Designing a small helical binder for MraZ

Our target is the transcriptional regulator MraZ from Neoehrlichia, or possibly one domain of it: MKLFLSTYYNKVDVKGRVSIPASFRLVLENENSILSGLIINKSYLNDCLEGSSIKRMEMLNINIEQMQVLPEIKDAFFTFLLGNSINVSFDQDGRVVIPKKLLSEVGIKDQAIFVGKGRIFEIWNPDKFEKYKEKMTQIVESEKDKIFFNK

We start from this 91-residue minibinder: MSFSLFDLFKNPELREPMEELFKVAEKYEKKEKGGNEKNRKKLAKLYKKIIQVFAKMISIYDNGDGEKSEKKIEKLVKEMKEIIKEFKKEE

Computed backbone of the complex, before any changes:
């Protein structure tokens, strides 16, 4: 299984069209046998969008169906996945159109940062990503200070 | 492919507090029937926390790492129990 790696910068046009990084398109193509599209949803953990393969969504669906949990928990999982997820298709040039409402909810205007995170990637407003990186750096430095200064 | 999200949801340490969270949410839904703004805001806050728990569970499975996953699961169980305690206390 190939992973989404590295950070890329791409412009977003007025219609919400953006190129998916070539290396990310290769990961998606490798998982789906052909390059047709991907799943985009708003992140529940960060102020950004998530992107992943259609195959990953299919595997999540299969896994959730096979869970032995209360039906309402299964329904909640399906509702959150379906309610926030869209399937977007690639055009002939490897671009997708992301709905403007979804872009505005995470503050993406005319530039987006694509961040590989293994089995998913994230799509960020550049300024929000820099602030996120600063917060994560401060947390890591704080933990290192505790380790180094504790006895 | 030996990766499976089912193993996470088969874990009773995760499943039981998740089921309890949904039971707490059901009690708030019944109390919200009267249109009480305070109860509606609390229910929305509870659902947001439940969604974040789902996202963390999926992230743990996406990044599968034996010992690190176990510690992340322990933290998530503790977080769910704290949410349950918080929202039962306000009930």
């Amino acid at each position: 299984m190939k992973l989404f790696l590295s950070t890329y910068y791409n412009k977003v046009d007025v219609k919400g069209r953006v190129s998916i990084p070539a290396s990310f398109r290769l990961v998606l193509e490798n998982e789906n046998s052909i390059l047709s599209g991907l799943i985009i949803n708003k992140s529940y953990l960060n102020d950004c969008l998530e992107g992943s393969s259609i195959k990953r969504m299919e595997m999540l669906n299969i896994n959730i169906e096979q869970m032995q949990v209360l039906p309402e928990i299964k329904d909640a999982f399906f509702t959150f996945l379906l309610g926030n997820s869209i399937n977007v298709s690639f055009d002939q040039d490897g671009r997708v159109v992301i709905p403007k409402k979804l872009l505005s909810e995470v503050g993406i205007k005319d530039q987006a940062i694509f961040v590989g995170k293994g089995r998913i990637f994230e799509i960020w407003n550049p300024d929000k990503f820099e602030k996120y990186k600063e917060k994560m750096t401060q947390i890591v430095e704080s933990e290192k200070d505790k380790i180094f200064f504790n006895k | 492919m030996s990766f499976s999200l089912f193993d996470l949801f088969k874990n009773p340490e995760l499943r039981e507090p998740m089921e309890e969270l949904f039971k707490v949410a059901e009690k708030y839904e019944k109390k919200e029937k009267g249109g009480n703004e305070k109860n509606r805001k609390k229910l929305a806050k509870l659902y947001k926390k439940i969604i974040q728990v789902f996202a963390k569970m999926i992230s743990i499975y996406d990044n599968g790492d034996g010992e690190k996953s176990e510690k992340k699961i322990e933290k998530l169980v503790k977080e769910m129990k704290e949410i349950i305690k918080e929202f039962k206390k306000e009930e």

The site is a largely hydrophobic stretch of helices and loops. The binder's first helix lies by the target's Asn63, Gln66 and Met67, and its second by Leu70, Glu72 and Ile73. Its third crosses the target's Tyr44, Leu45, Phe77 and Phe80 and reaches Arg56. Every structure and outcome here is a computational prediction, and none comes from an assay. Each step modifies the best design so far, which we call the reference.

If you put methionine in place of the binder's Phe9, predicted binding goes down. The ring, on the first helix, rests against the target's Met67 and Phe77, while the variant cannot be placed reliably. A flexible chain may be a poor substitute for a flat aromatic face.

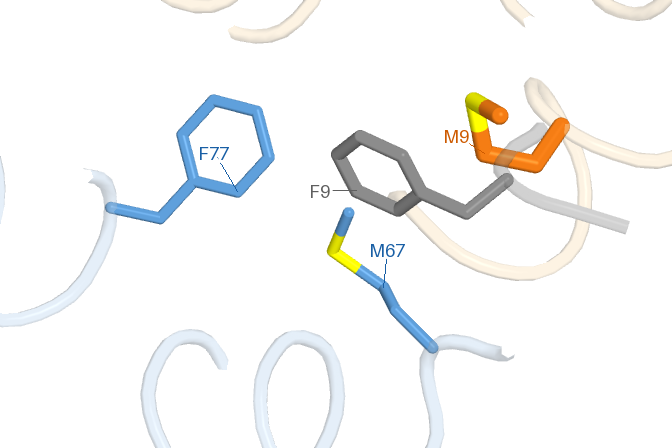
Methionine in place of Phe9 near the target's Met67 and Phe77, with the old side chain gray, the new one orange and target residues blue. In every panel, a dashed line is a polar contact in that particular model; only those that persist from model to model count as bonds in the text.

Methionine in place of Phe6, together with tryptophan in place of Glu19, is likely a setback. In the reference, Phe6 touches the target's Gln66, and Glu19, on the second helix, touches its Leu70 and Ile73. The variant has no trustworthy docked structure, and we cannot separate the two substitutions.

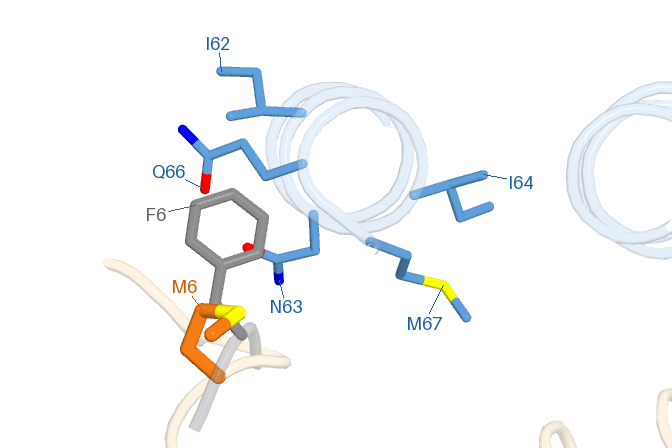
Methionine in place of Phe6, near the target's Asn63, Gln66 and Met67.

The predicted effect of proline in place of Phe6 is favorable. Where phenylalanine reaches only the target's Gln66, proline also meets Asn63 and Met67. Proline is often tolerated near the start of a helix, and its compact ring may let this one sit closer. This design becomes the reference.

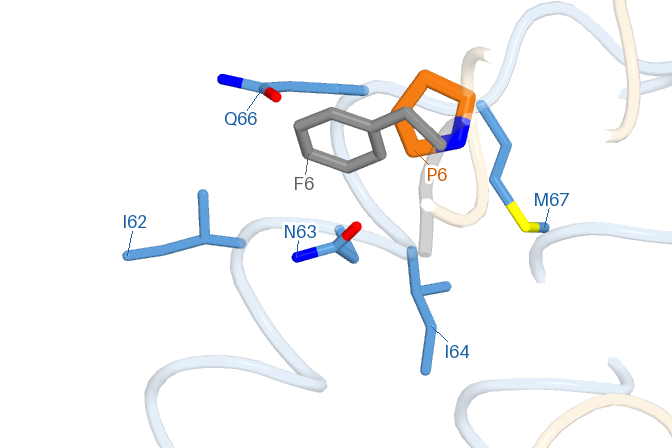
Proline in place of Phe6, near the target's Asn63, Gln66 and Met67.

With phenylalanine in place of Glu19 and tyrosine in place of Ile58, modelled binding falls sharply. Glu19 lies against the target's Leu70 and Ile73, and Ile58, on the third helix, against its Leu60 and Leu81. No dependable complex emerges with the two rings. Either could be too bulky.

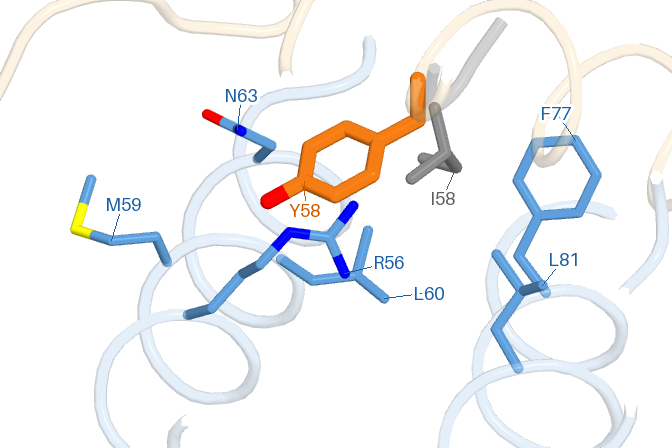
Tyrosine in place of Ile58, near the target's Leu60, Phe77 and Leu81.

Histidine in place of Phe9 is likely a major setback. Phenylalanine now nestles among the target's Met67, Val69 and Phe77, and with histidine the binding arrangement becomes uncertain. Taken with methionine, this suggests the spot needs a side chain that is both aromatic and nonpolar.

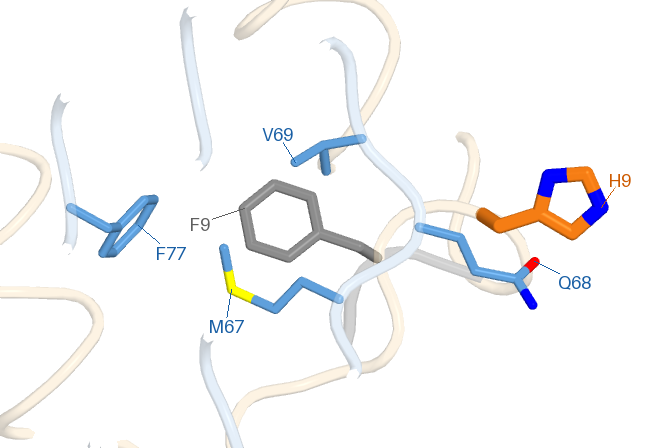
Histidine in place of Phe9, overlaid on the earlier design's pose, near the target's Met67, Val69 and Phe77.

The computed effect of valine in place of Pro6, with glycine in place of Lys56, is detrimental. Valine keeps the target's Gln66 but loses Asn63 and Met67. On the third helix, lysine leans on the target's Leu45, which glycine only grazes. Both contacts thin out, so either substitution could be responsible.

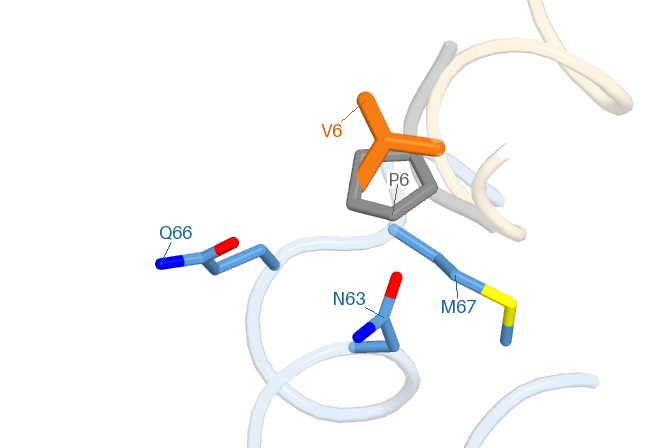
Valine in place of Pro6, near the target's Asn63, Gln66 and Met67.

Put valine in place of Leu5, and predicted binding goes down. Leucine, on the first helix, touches the target's Asn63 and Met67 and makes a backbone hydrogen bond to Asn63. Valine retains only the touch on Asn63, and the binder's Ile58 and Tyr61 lose contacts too. The shorter side chain seems to lack the reach.

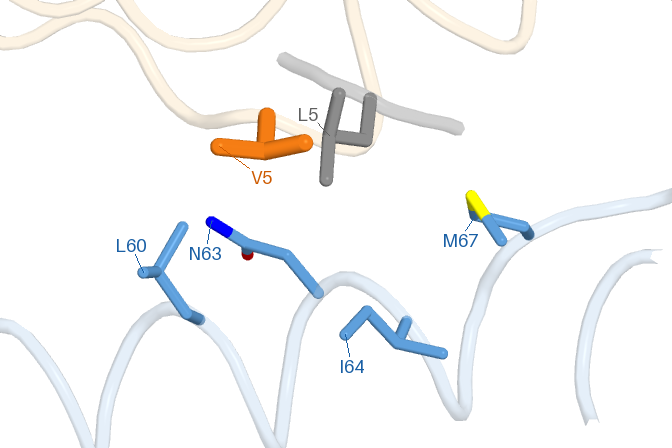
Valine in place of Leu5, near the target's Asn63 and Met67.

Phenylalanine in place of Ile51 is likely a large improvement. Both side chains extend from the third helix to the target's Tyr44 and Phe80, but a ring plausibly fits those aromatic neighbors better. The binder's Ala55 also gains contact with Phe80, although its Ile58 lets go of Leu81. We carry Phe51 forward alongside Pro6.

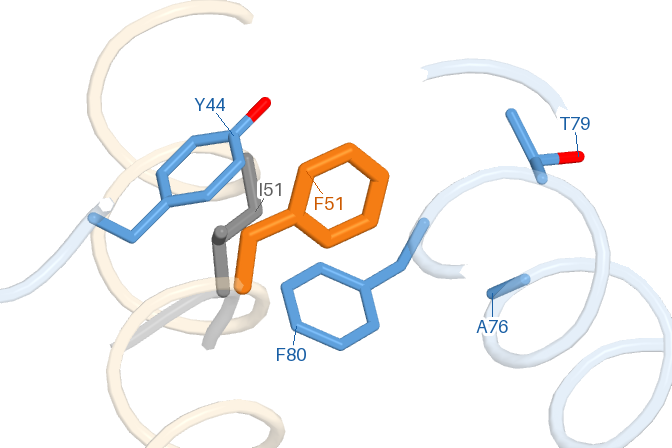
Phenylalanine in place of Ile51, near the target's Tyr44 and Phe80.

The modelled effect of tyrosine in place of Phe22 is detrimental. Either ring, on the second helix, meets the target's Glu72, Ile73 and Ala76, and the binder's Glu19 even picks up Ile73. These contacts don't explain the loss, though the added hydroxyl may be costly to bury.

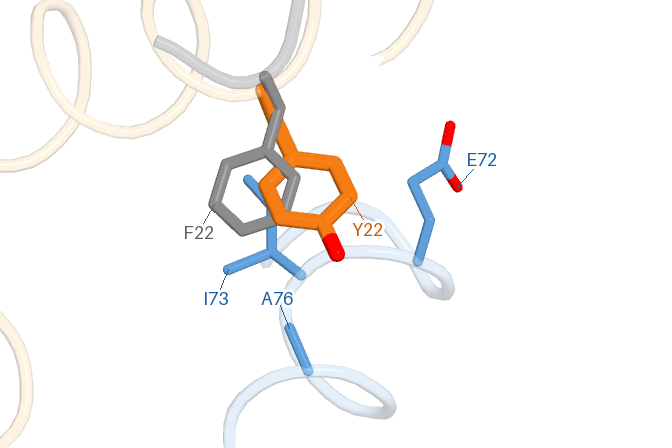
Tyrosine in place of Phe22, near the target's Glu72, Ile73 and Ala76.

If you put valine in place of Ala55, expected binding drops steeply. Alanine sits against the target's Leu45 and Phe80, and the valine variant finds no convincing fit. There is probably little room here for more than a methyl group.

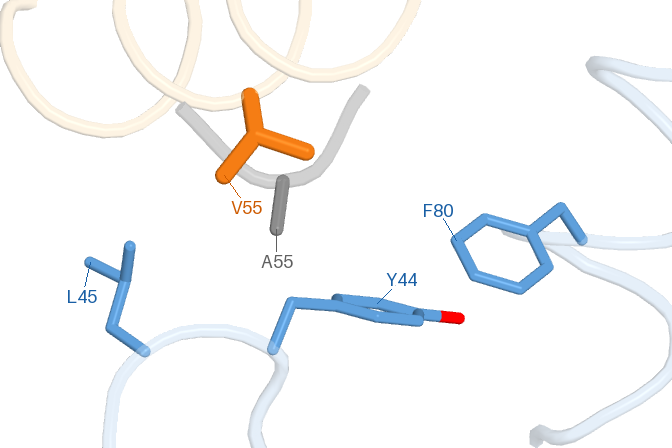
Valine in place of Ala55, near the target's Tyr44, Leu45 and Phe80.

Phenylalanine in place of Leu5, combined with tyrosine in place of Phe54, is likely a severe setback. The binder shifts on the target. Position 5 trades the target's Met67 and the hydrogen bond to Asn63 for Met59 and Leu60. Position 54, on the third helix, keeps Phe77 but leaves Ala76 and Phe80 for Leu60, Met67 and Leu81. The second helix gains contacts, yet Pro6 loses its hold. We cannot tell which substitution drives the move.

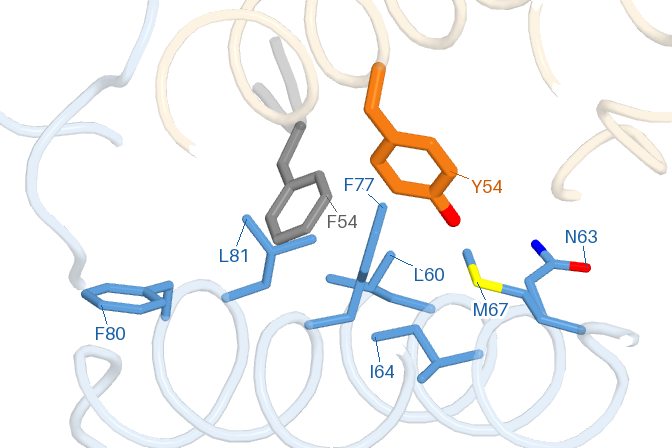
Tyrosine in place of Phe54, near the target's Leu60, Met67, Phe77, Phe80 and Leu81.

The predicted effect of leucine in place of Ser4 is about neutral. This loop serine only brushes the target's Asn63, and leucine finds no lasting partner. The binder's Leu5 loses its hydrogen bond to Asn63 and Tyr61 stops resting against that residue, apparently at little cost. We keep the serine.

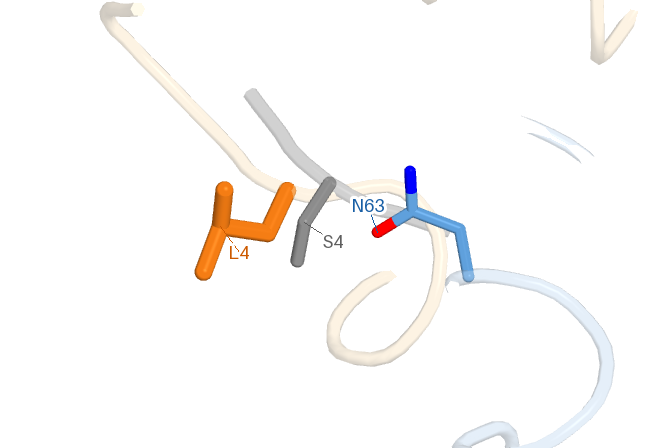
Leucine in place of Ser4, near the target's Asn63.

With leucine in place of Phe51, computed binding goes far down. Leucine still reaches the target's Tyr44 and Phe80, but the binder's Ala55 parts from Phe80. Both leucine and isoleucine now trail phenylalanine, which suggests that the ring's shape matters beyond simple greasiness.

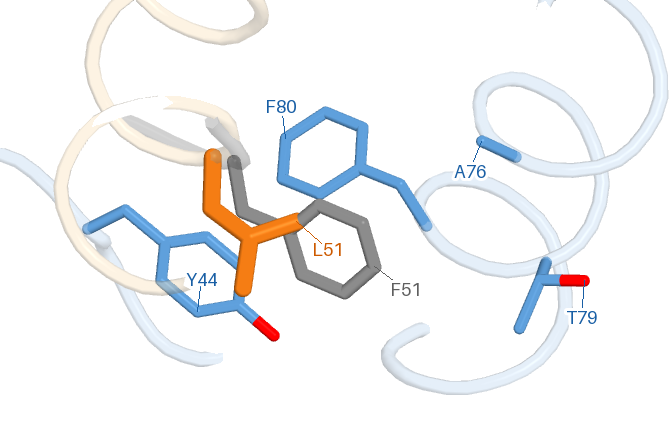
Leucine in place of Phe51, near the target's Tyr44 and Phe80.

Tryptophan in place of Lys48 is likely a big setback. This third-helix lysine has no persistent contact with the target, yet replacing it leaves the complex poorly defined. No lost lysine contact explains that; perhaps the large ring crowds the nearby target loop.

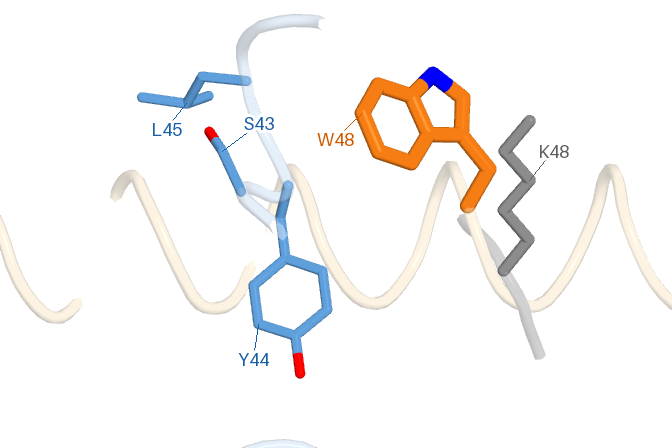
Tryptophan in place of Lys48, near the target's Ser43, Tyr44 and Leu45.

The expected effect of arginine in place of Glu26, with serine in place of Tyr61, is favorable. Glu26, on the second helix, has no stable partner, whereas arginine forms a salt bridge with the target's Glu72. On the third helix, serine gives up tyrosine's contacts with the target's Leu60 and Asn63, including a hydrogen bond to Asn63. The binder's Leu5 loses its own bond to Asn63 but reaches Phe77, and Ile58 reaches Phe80. Charge pairing and closer packing could both contribute, so the credit goes to the pair, and both join the reference.

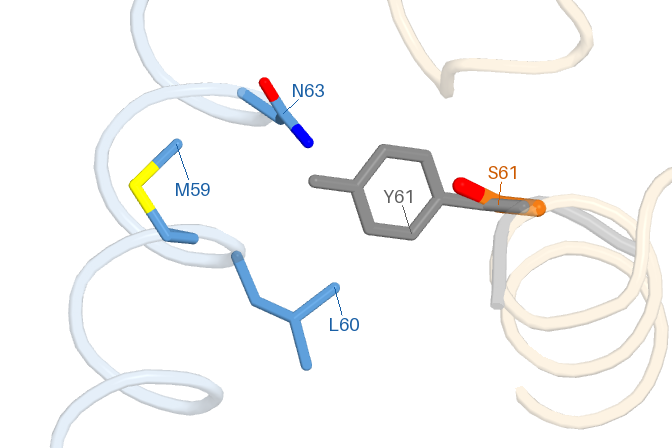
Serine in place of Tyr61, near the target's Met59, Leu60 and Asn63.

If you put isoleucine in place of Phe22, predicted binding goes down. Isoleucine keeps the target's Glu72 and Ile73 but misses Ala76. The binder's Glu19 gains Ile73, while Leu5 loses Phe77. Considering tyrosine as well, this position seems to suit a full ring with no polar tip.

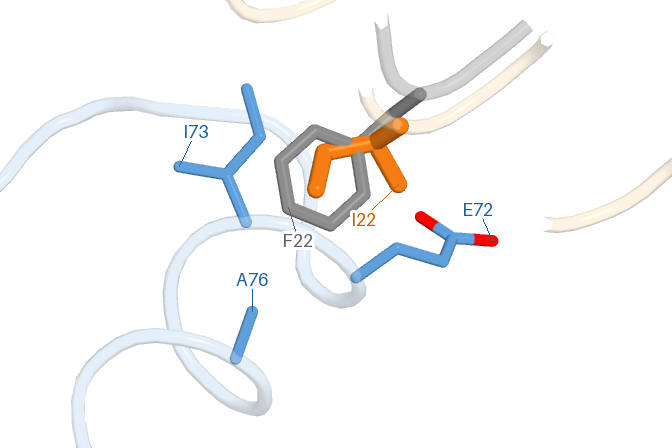
Isoleucine in place of Phe22, near the target's Glu72, Ile73 and Ala76.

Tyrosine in place of Met18 is likely a serious setback. Methionine, on the second helix, touches the target's Ile73, whereas tyrosine meets Phe77. The binder's Phe54 gains Ile64 and Glu19 swaps Leu70 for Ile73, but Leu5 loses Phe77 and Pro6 loses Met67. The rigid ring may be pushing the first helix out of position.

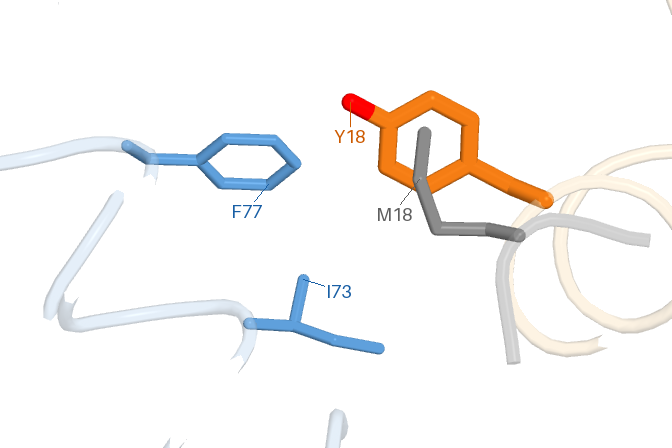
Tyrosine in place of Met18, near the target's Ile73 and Phe77.

The best design overall carries Pro6, Arg26, Phe51 and Ser61. It is predicted to bind far better than the start, with a confidently modelled interface, and its sequence is: MSFSLPDLFKNPELREPMEELFKVARKYEKKEKGGNEKNRKKLAKLYKKIFQVFAKMISISDNGDGEKSEKKIEKLVKEMKEIIKEFKKEE

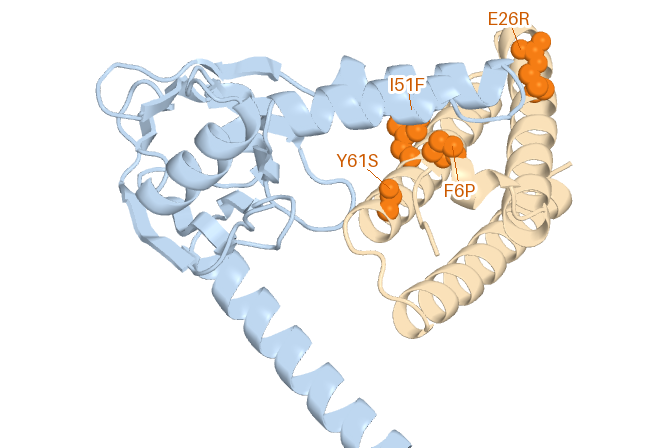
The whole final complex, with the target pale blue, the binder pale orange and the side chains that differ from the start shown as orange spheres.

So what does this target want? The predictions favor a close-fitting hydrophobic face built around phenylalanines. The binder's Phe51 meets the target's Tyr44 and Phe80, Phe9 meets Met67, Val69 and Phe77, and Phe22 meets Glu72, Ile73 and Ala76. Phe54 covers the target's Ala76, Phe77 and Phe80, though it is never varied alone. Around these rings, the models prefer leucine at binder position 5, compact proline at 6, flexible methionine at 18 and small alanine at 55.

At the edges, the favored design pairs opposite charges: its Arg26 with the target's Glu72, and its Asp62 with the target's Arg56. Arg26 is tested only together with Ser61, and Asp62 is present from the start, so neither bridge has a known individual value. Hydrogen bonds to the target's Asn63 appear dispensable.

The predictions argue against aliphatic or more polar replacements for the phenylalanines at 9 and 22, aliphatic ones at 51, and extra bulk at 18, 48 or 55. They favor the side chain whose shape fits each spot, which is not always the larger or more hydrophobic one.